# Side-chain swaps in a nanobody directed at a lipoyl-binding domain protein

Target, a lipoyl-binding domain-containing protein from Planctomycetia: MEYEVLVPEMDLPTATLTLSGWLANSGDQVESGSPLCEVCAGDILVEIAARHEGIFHRSLLEVDECLAVGMPLGVIEISE

Starting binder, a 112-residue nanobody (VHH): EVQLVESGGGLVQAGGSLRLSCVASGIISPNSLLAWYRQPPGNERDWVATIQNGKPHYADSVKGRFTVSRDNAKNTLYLQMNSLEPEDTATYYCWDSILNIWGQGTLVTVSS

Structure prediction before any mutation:
């Protein structure tokens, strides 16, 4: 079972969102609260954290690429 | 002011294909991330696909069926939709990340 980690909606209507860095990599065991990546919204850096425990599989997005709200940053694979 | 205008929507039977276009009326940065979103009737707007610097990304629900492309010379974003399902019924919008502007949408209806 997989949960998607999505680019969240932000109330910064003039800010372009960009991927600033990856803090976790594919294959990493994560838990709720584990940092996954950082997103830059204008001058504000936002940390995206896991909301579930499992094995993280990051997307192929590269640092400095623009992001769209609702776009997957990766998935967390959960054993049932 | 730059406007995005979607076209190509319509009624199609399940299994069919449509190609959507999104034409910009002015200059769009070649570095913009351009996106397609869709809003099913009575539901929230969902991300469908993006393209930036020739690199596309897709929602899992459309992967393998939809193809996004961009023609910078024509200032046009395309969405080729194949193997359409009734669940693809929605108003489709294009979006430019740098200008933060949306088109007005084009309705796609997929009948079973």
């Amino acid at each position: 079972m997989e949960y998607e980690v999505l680019v969240p909606e932000m109330d910064l209507p003039t800010a372009t969102l960009t991927l600033s860095g990856w803090l976790a990599n594919s294959g990493d065991q994560v838990e709720s609260g584990s940092p996954l990546c950082e997103v830059c919204a204008g001058d504000i850096l936002v940390e995206i954290a896991a909301r579930h425990e499992g094995i993280f599989h990051r997307s192929l997005l590269e640092v400095d690429e623009c992001l769209a709200v609702g776009m997957p940053l990766g998935v967390i694979e959960i054993s049932e | 002011e730059v406007q995005l205008v979607e076209s190509g929507g319509g009624l199609v039977q399940a299994g069919g294909s449509l190609r959507l276009s999104c034409v910009a009326s002015g200059i769009i940065s070649p570095n913009s991330l351009l996106a397609w979103y869709r809003q099913p009737p009575g539901n929230e707007r969902d991300w469908v696909a993006t393209i930036q610097n020739g690199k596309p990304h897709y929602a899992d629900s459309v992967k393998g069926r939809f193809t996004v492309s961009r023609d910078n010379a024509k200032n046009t974003l395309y969405l080729q939709m194949n193997s359409l399902e009734p669940e693809d019924t929605a108003t489709y919008y294009c979006w430019d990340s740098i200008l933060n502007i949306w088109g007005q949408g084009t309705l796609v209806t997929v009948s079973s």

Residues are numbered sequentially along each chain, not by an antibody scheme. All structures and outcomes here are model predictions, and experiments might show otherwise.

The site lay in target loops, around Pro13 to Thr16 and Leu60 to Pro72. It combined an acidic patch, Glu62 and Glu65, with a largely nonpolar stretch from Cys66 to Pro72. In the starting binder, CDR2 faced the acidic patch, while framework residues Tyr37 and Trp47 joined the CDRs in covering the nonpolar stretch. Each variant was built from the running best, initially the starting design, and compared with it.

## The CDRs and the surface around Glu65 and Cys66

The K55E+H57N+N100L variant was set against the running best, and its predicted binding was inferior. Binder Lys55 had formed salt bridges with target Glu62 and Glu65 and a hydrogen bond to the Leu60 backbone. Binder His57 had rested on target Met71, and Asn100 had grazed Thr14. The variant could not be placed reliably on the target. A glutamate facing two glutamates was a plausible cause, although the three swaps were not separated.

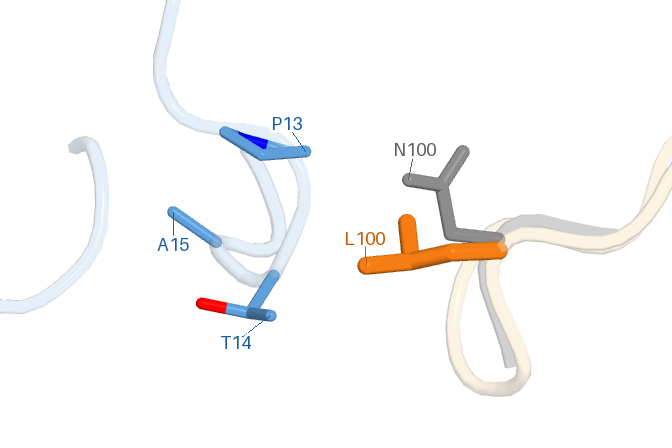
N100L overlaid on the earlier pose, with the old side chain in gray, the new one in orange and target Pro13, Thr14 and Ala15 in blue. In every panel, a dashed line is a polar contact in that particular model; the text follows the consensus of the predictions, so the two can differ.

The N31F+L33N+T50V change was predicted to hurt binding. In the binder, Leu33 had lain against target Cys66 and Leu67, Thr50 had lain against Met71, and Asn31 had only brushed Cys66. No dependable binding geometry emerged for the variant. Putting a polar amide in place of Leu33 may have spoiled a hydrophobic contact, but the other swaps could also have contributed.

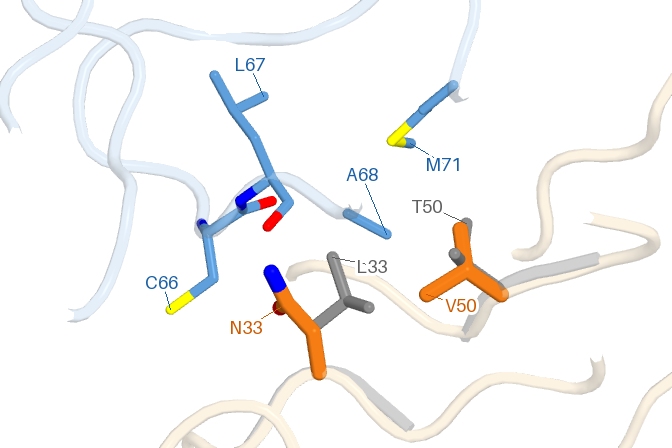
L33N and T50V overlaid on the earlier pose, beside target Cys66, Leu67, Ala68 and Met71.

Predicted binding under S97D was impaired. Binder Ser97, in CDR3, had sat against target Cys66, whereas the aspartate variant had no well-defined position on the target. A carboxylate is costly to shield from water, and may have been poorly suited to this uncharged spot on an acidic protein.

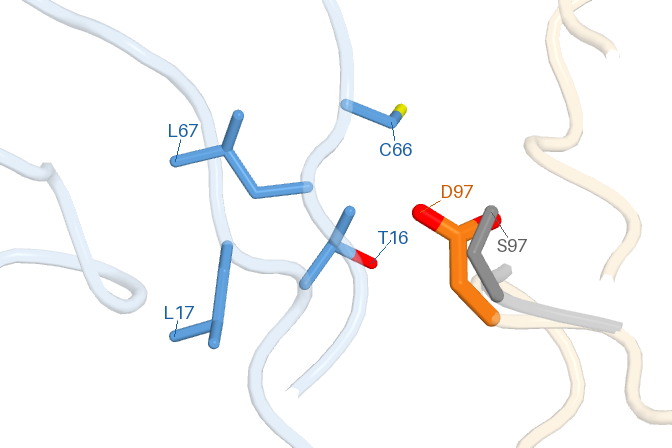
S97D overlaid on the earlier pose, with target Thr16, Leu17, Cys66 and Leu67.

Under K55Y, the modelled interface became weaker, and the binder's placement was uncertain. Tyrosine can donate a hydrogen bond, but it cannot reproduce the salt bridges that binder Lys55 made with target Glu62 and Glu65. This single swap suggested that the positive charge mattered. The starting design remained the running best.

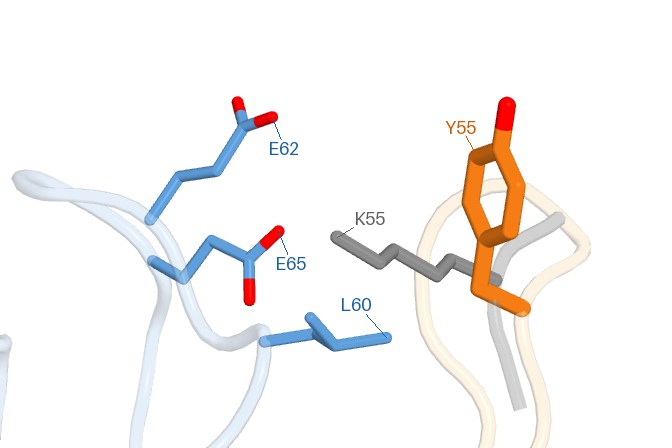
K55Y with target Leu60, Glu62 and Glu65.

## The Met71 face and the Thr14 edge

The binder bearing T50S outperformed the running best in the prediction and was carried forward. Binder Thr50, in CDR2, had pressed against target Met71, which the serine touched only lightly. Removing a methyl group while keeping the hydroxyl may have given neighbouring side chains room to settle. Consistent with that, binder Leu33 also reached Met71 in this design.

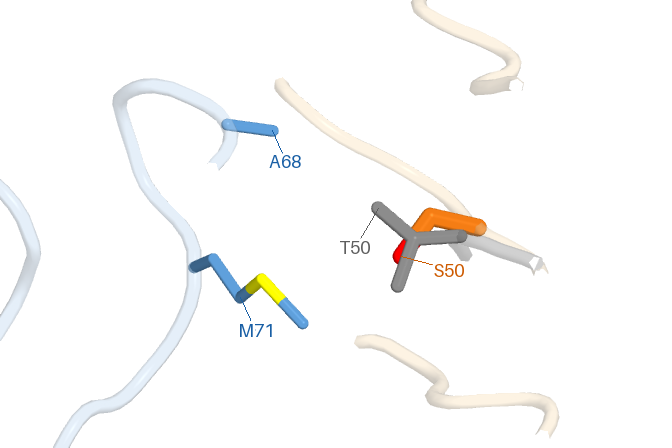
T50S with target Ala68 and Met71.

The N100D variant was compared with the new running best, and its computed binding was inferior. Binder Asn100, in CDR3, had made only glancing contact with target Thr14, yet the aspartate variant gave no trustworthy complex. The swap added a negative charge with little change in shape. So marginal a contact did not explain the loss in this background, and Asn100 stayed.

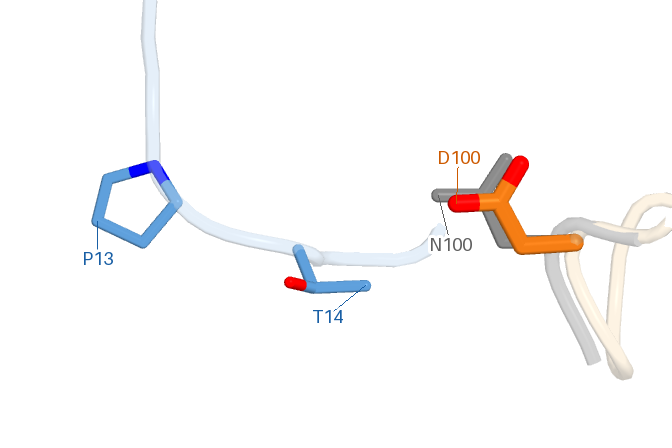
N100D with target Pro13 and Thr14.

## The Cys66 patch

The L33I+Q52Y change was predicted to hurt binding severely. Binder Leu33 had spanned target Cys66, Leu67 and Met71. Binder Gln52 had lain along Glu65 and Cys66 and hydrogen-bonded to the Cys66 backbone. The variant found no reliable seat. Isoleucine branches closer to the backbone than leucine, and tyrosine is much bulkier than glutamine, so either could have disturbed the fit.

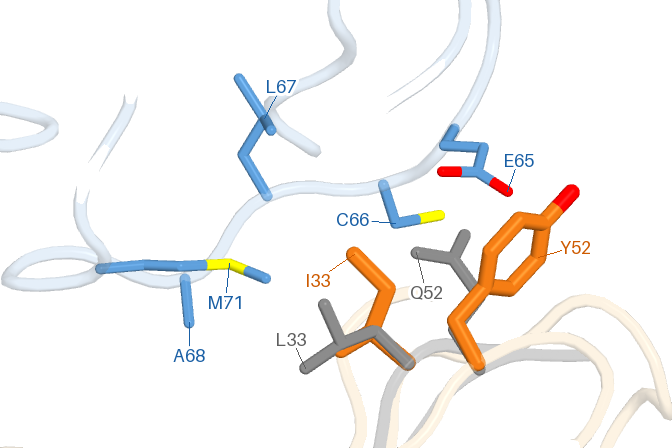
L33I and Q52Y overlaid on the earlier pose, with target Glu65, Cys66, Leu67, Ala68 and Met71.

Predicted binding under Q52F was greatly impaired, again without a credible bound arrangement. This variant isolated binder position 52. Phenylalanine replaced a slender polar side chain with a rigid ring that could not hydrogen-bond to the target Cys66 backbone. The space beside Glu65 and Cys66 appeared to suit an amide better than an aromatic group.

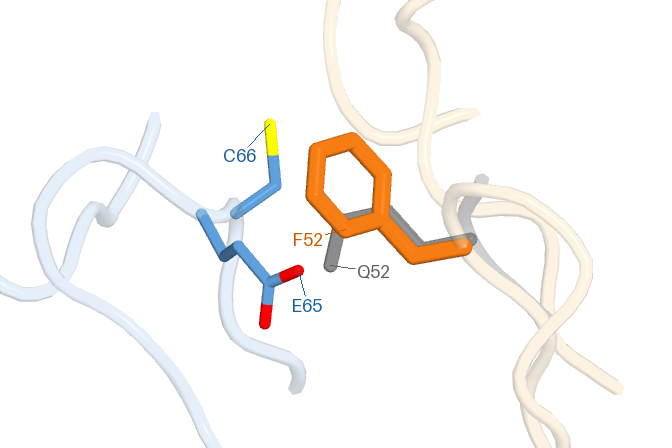
Q52F overlaid on the earlier pose, beside target Glu65 and Cys66.

Under L33M+S50T+N100D, the modelled interface became much weaker, and the new contacts could not be assigned. Methionine kept binder position 33 hydrophobic but changed the shape presented to target Cys66, Leu67 and Met71. S50T reversed the earlier favourable swap beside Met71, and N100D had already fared poorly alone. The loss could not be pinned on any one of them.

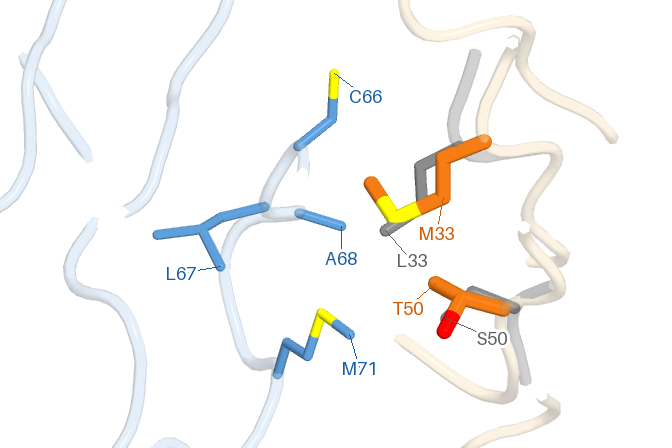
L33M and S50T with target Cys66, Leu67, Ala68 and Met71.

The binder bearing S97N was predicted to outperform the running best, and replaced it. Binder Ser97 had contacted target Cys66 and made a backbone hydrogen bond with Thr16, whereas Asn97 only skimmed both. Elsewhere, binder His57 gained contact with target Leu61 and a hydrogen bond to Glu65, and Lys55 settled against Glu65. Contacts of binder Leu33 with Met71, Gln52 with Glu65 and Ile98 with Cys66 were lost.

The benefit may therefore have come from a shift that seated CDR2 better. Because asparagine and aspartate are similar in size, the contrast with S97D pointed to charge as the earlier problem.

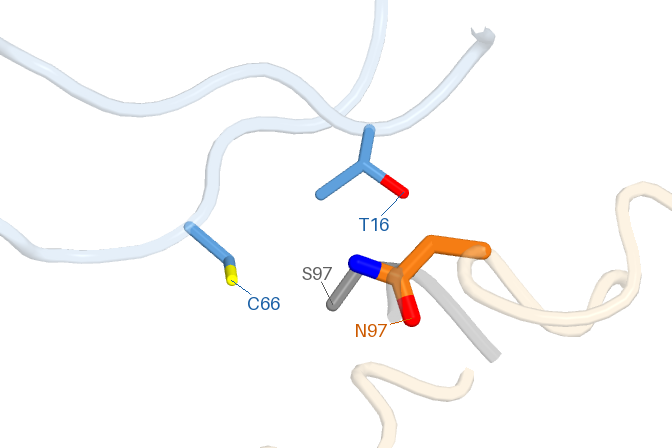
S97N with target Thr16 and Cys66.

The Q52K+W95A variant was set against the running best, and its predicted binding was far inferior. Binder Gln52 had rested on target Cys66, and Trp95 had covered Ala68. The variant's position on the target was unresolved. Alanine removed a broad nonpolar surface, while lysine placed a charge beside an uncharged residue. Either might have been responsible.

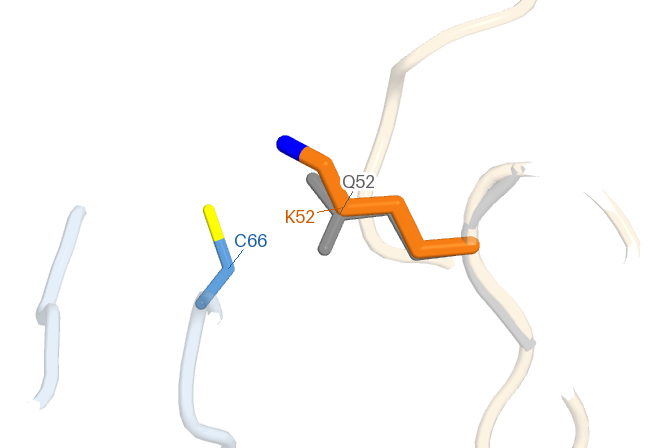
Q52K overlaid on the earlier pose, beside target Cys66.

## The periphery and the Pro13 loop

The S29D+P56T change was predicted to help binding, and both swaps were kept. Neither binder position, 29 in CDR1 or 56 in CDR2, contacted the target consistently before or after, so contacts did not explain the gain. Replacing the proline between Lys55 and His57 might have altered the backbone that presented them, but neither swap was tested alone.

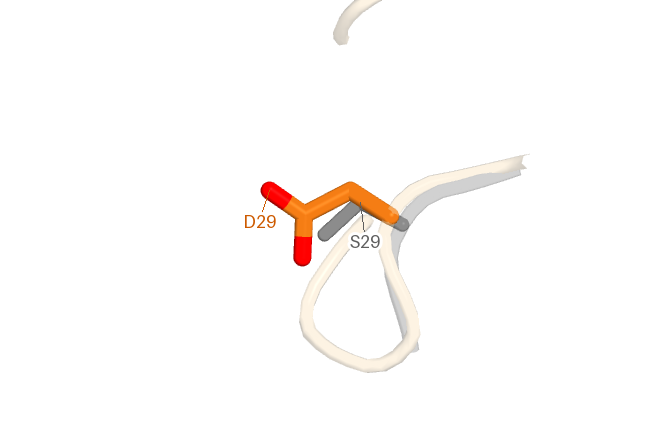
S29D, with no target residue near enough to be drawn.

Predicted binding under S50V+Q52M+N100Y was strongly impaired. Binder Ser50 had lightly touched target Met71, Gln52 had contacted Cys66, and Asn100 had by now formed a hydrogen bond to the Pro13 backbone. No convincing complex was obtained. Each swap traded a polar side chain for a more hydrophobic one, and together they may have crowded the interface or removed useful hydrogen bonding.

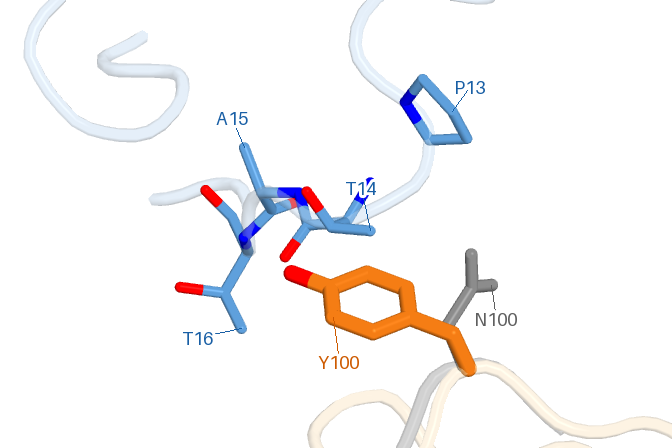
N100Y overlaid on the earlier pose, with target Pro13, Thr14, Ala15 and Thr16.

## The loop from Leu60 to Ala68

Under K55A, the modelled interface became weaker. Binder Lys55 had lain against target Glu65 and formed salt bridges with it and Glu62, whereas alanine made no persistent contact. Binder Asn100 gained a contact with target Ala15, evidently too little to compensate. Since alanine added neither bulk nor repulsion, the result suggested that the lysine itself contributed.

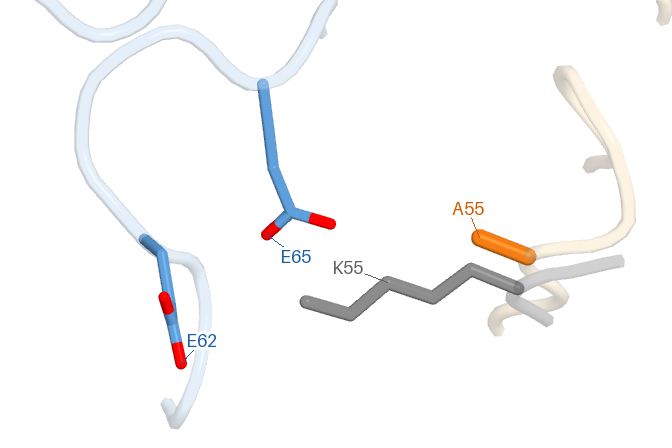
K55A with target Glu62 and Glu65.

The binder bearing K55D+W95V+N100M was predicted to fall far short of the running best, and could not be positioned with confidence. Aspartate reversed the charge facing target Glu62 and Glu65. Valine shrank the side chain covering Ala68, and methionine removed the amide of a residue that had hydrogen-bonded to the Pro13 backbone. All three were plausible liabilities, with unknown shares in the loss.

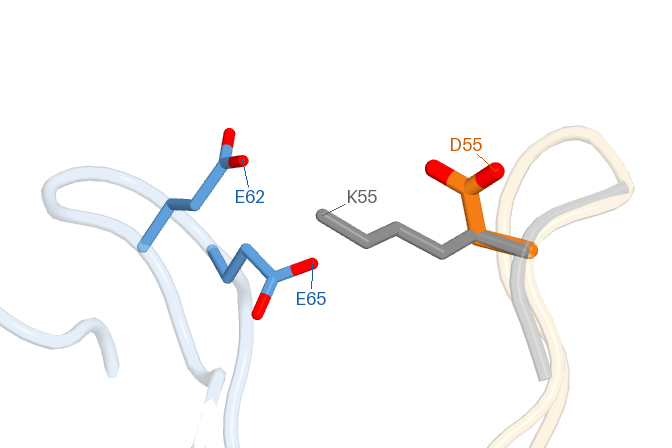
K55D overlaid on the earlier pose, with target Glu62 and Glu65.

The H57K variant was compared with the running best, and its computed binding was inferior. Like the histidine, binder Lys57 lay against target Leu61 and Met71, but it formed no salt bridge. Meanwhile, binder Lys55 lost its salt bridge with Glu62 and its packing against Glu65. The added charge apparently unsettled its neighbour without finding a partner of its own.

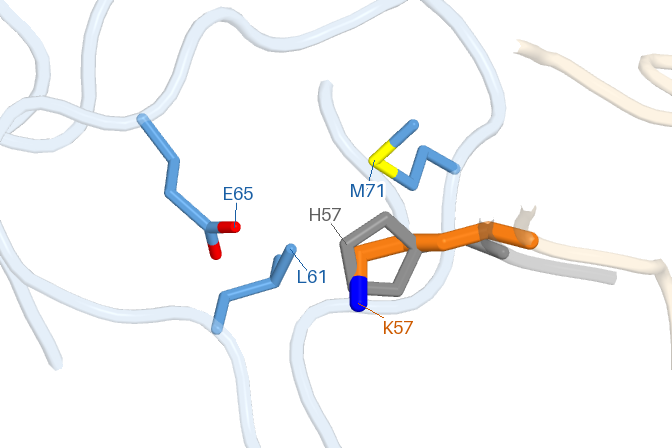
H57K with target Leu61, Glu65 and Met71.

The S50T+H57R+N100D change was predicted to help binding, and all three swaps were carried forward. Binder Arg57 kept the contacts with target Leu61 and Met71, and added a salt bridge with Glu65 and a hydrogen bond to the Leu60 backbone. Binder Thr50 grazed Ala68 as well as Met71. Asp100 gave up the hydrogen bond to Pro13 and only brushed Pro13 and Thr14.

Arginine's broad guanidinium group can engage a carboxylate and a backbone carbonyl together, which may explain the difference from lysine. Threonine at 50 and aspartate at 100 had each been less favourable in earlier backgrounds. Arg57 was thus the likeliest source of the gain, although it was never isolated.

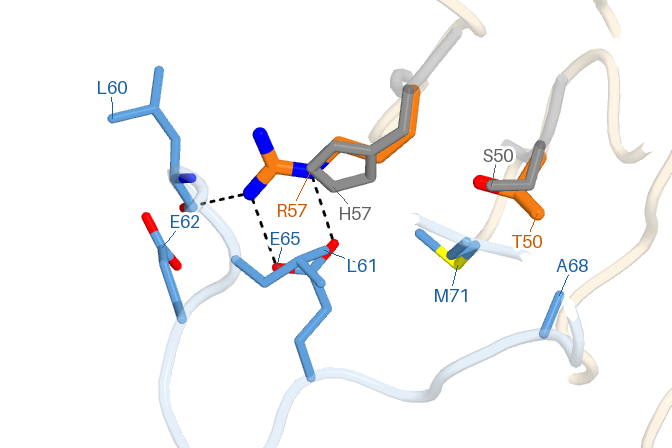
H57R and S50T with target Leu60, Leu61, Glu62, Glu65, Ala68 and Met71.

Predicted binding under L33V was severely impaired. Binder Leu33 had rested on target Cys66 and Ala68, and the valine variant had no dependable bound position. Valine is also hydrophobic, but it is shorter and branches next to the backbone, so leucine's reach and shape probably mattered. Leu33 was retained.

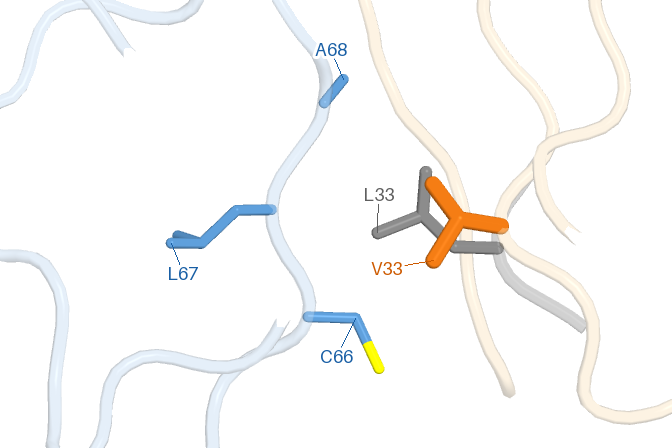
L33V with target Cys66, Leu67 and Ala68.

## The complete interface

The best design overall was the one obtained with S50T+H57R+N100D. It differed from the start by S29D+P56T+H57R+S97N+N100D, position 50 having returned to threonine. Its predicted binding was far better than that of the starting design, although the modelled interface was only moderately confident.

Final binder: EVQLVESGGGLVQAGGSLRLSCVASGIIDPNSLLAWYRQPPGNERDWVATIQNGKTRYADSVKGRFTVSRDNAKNTLYLQMNSLEPEDTATYYCWDNILDIWGQGTLVTVSS

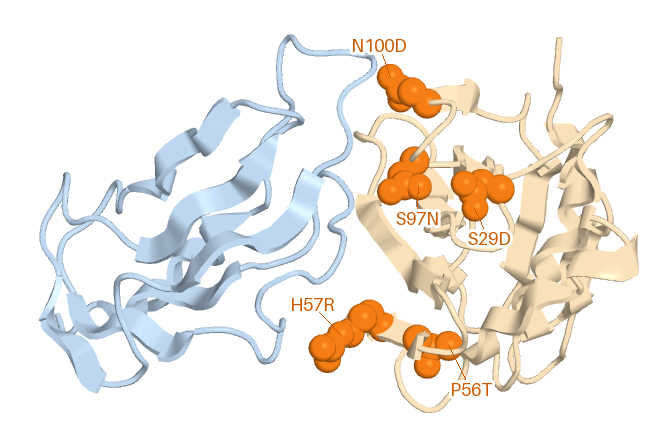
The final complex, with the target in pale blue, the binder in pale orange and side chains that differ from the start as orange spheres.

At the target's acidic patch, the predictions favoured long, positively charged binder side chains that formed salt bridges. Lys55 paired with Glu62 and Glu65, while Arg57 reached Glu65 and the Leu60 backbone and lay across Leu61 and Met71.

On the nonpolar stretch, they favoured binder Leu33 against target Cys66 and Ala68, the slender, neutral Gln52 against Cys66, and the large Trp95 over Ala68, although Trp95 was only replaced alongside other swaps. Binder Tyr37 contacted Val69 and hydrogen-bonded to its backbone, and Trp47 covered Gly70, Met71 and Pro72. Neither was varied. Neutral asparagine was preferred at binder position 97, while the choices of serine or threonine at 50 and asparagine or aspartate at 100 depended on the accompanying swaps.

The predictions argued against removing or reversing the charge at binder position 55, and against lysine at 57, aspartate at 97 and aromatic rings at 52. Every variant that replaced Leu33 also fared worse, even when the new side chain was hydrophobic.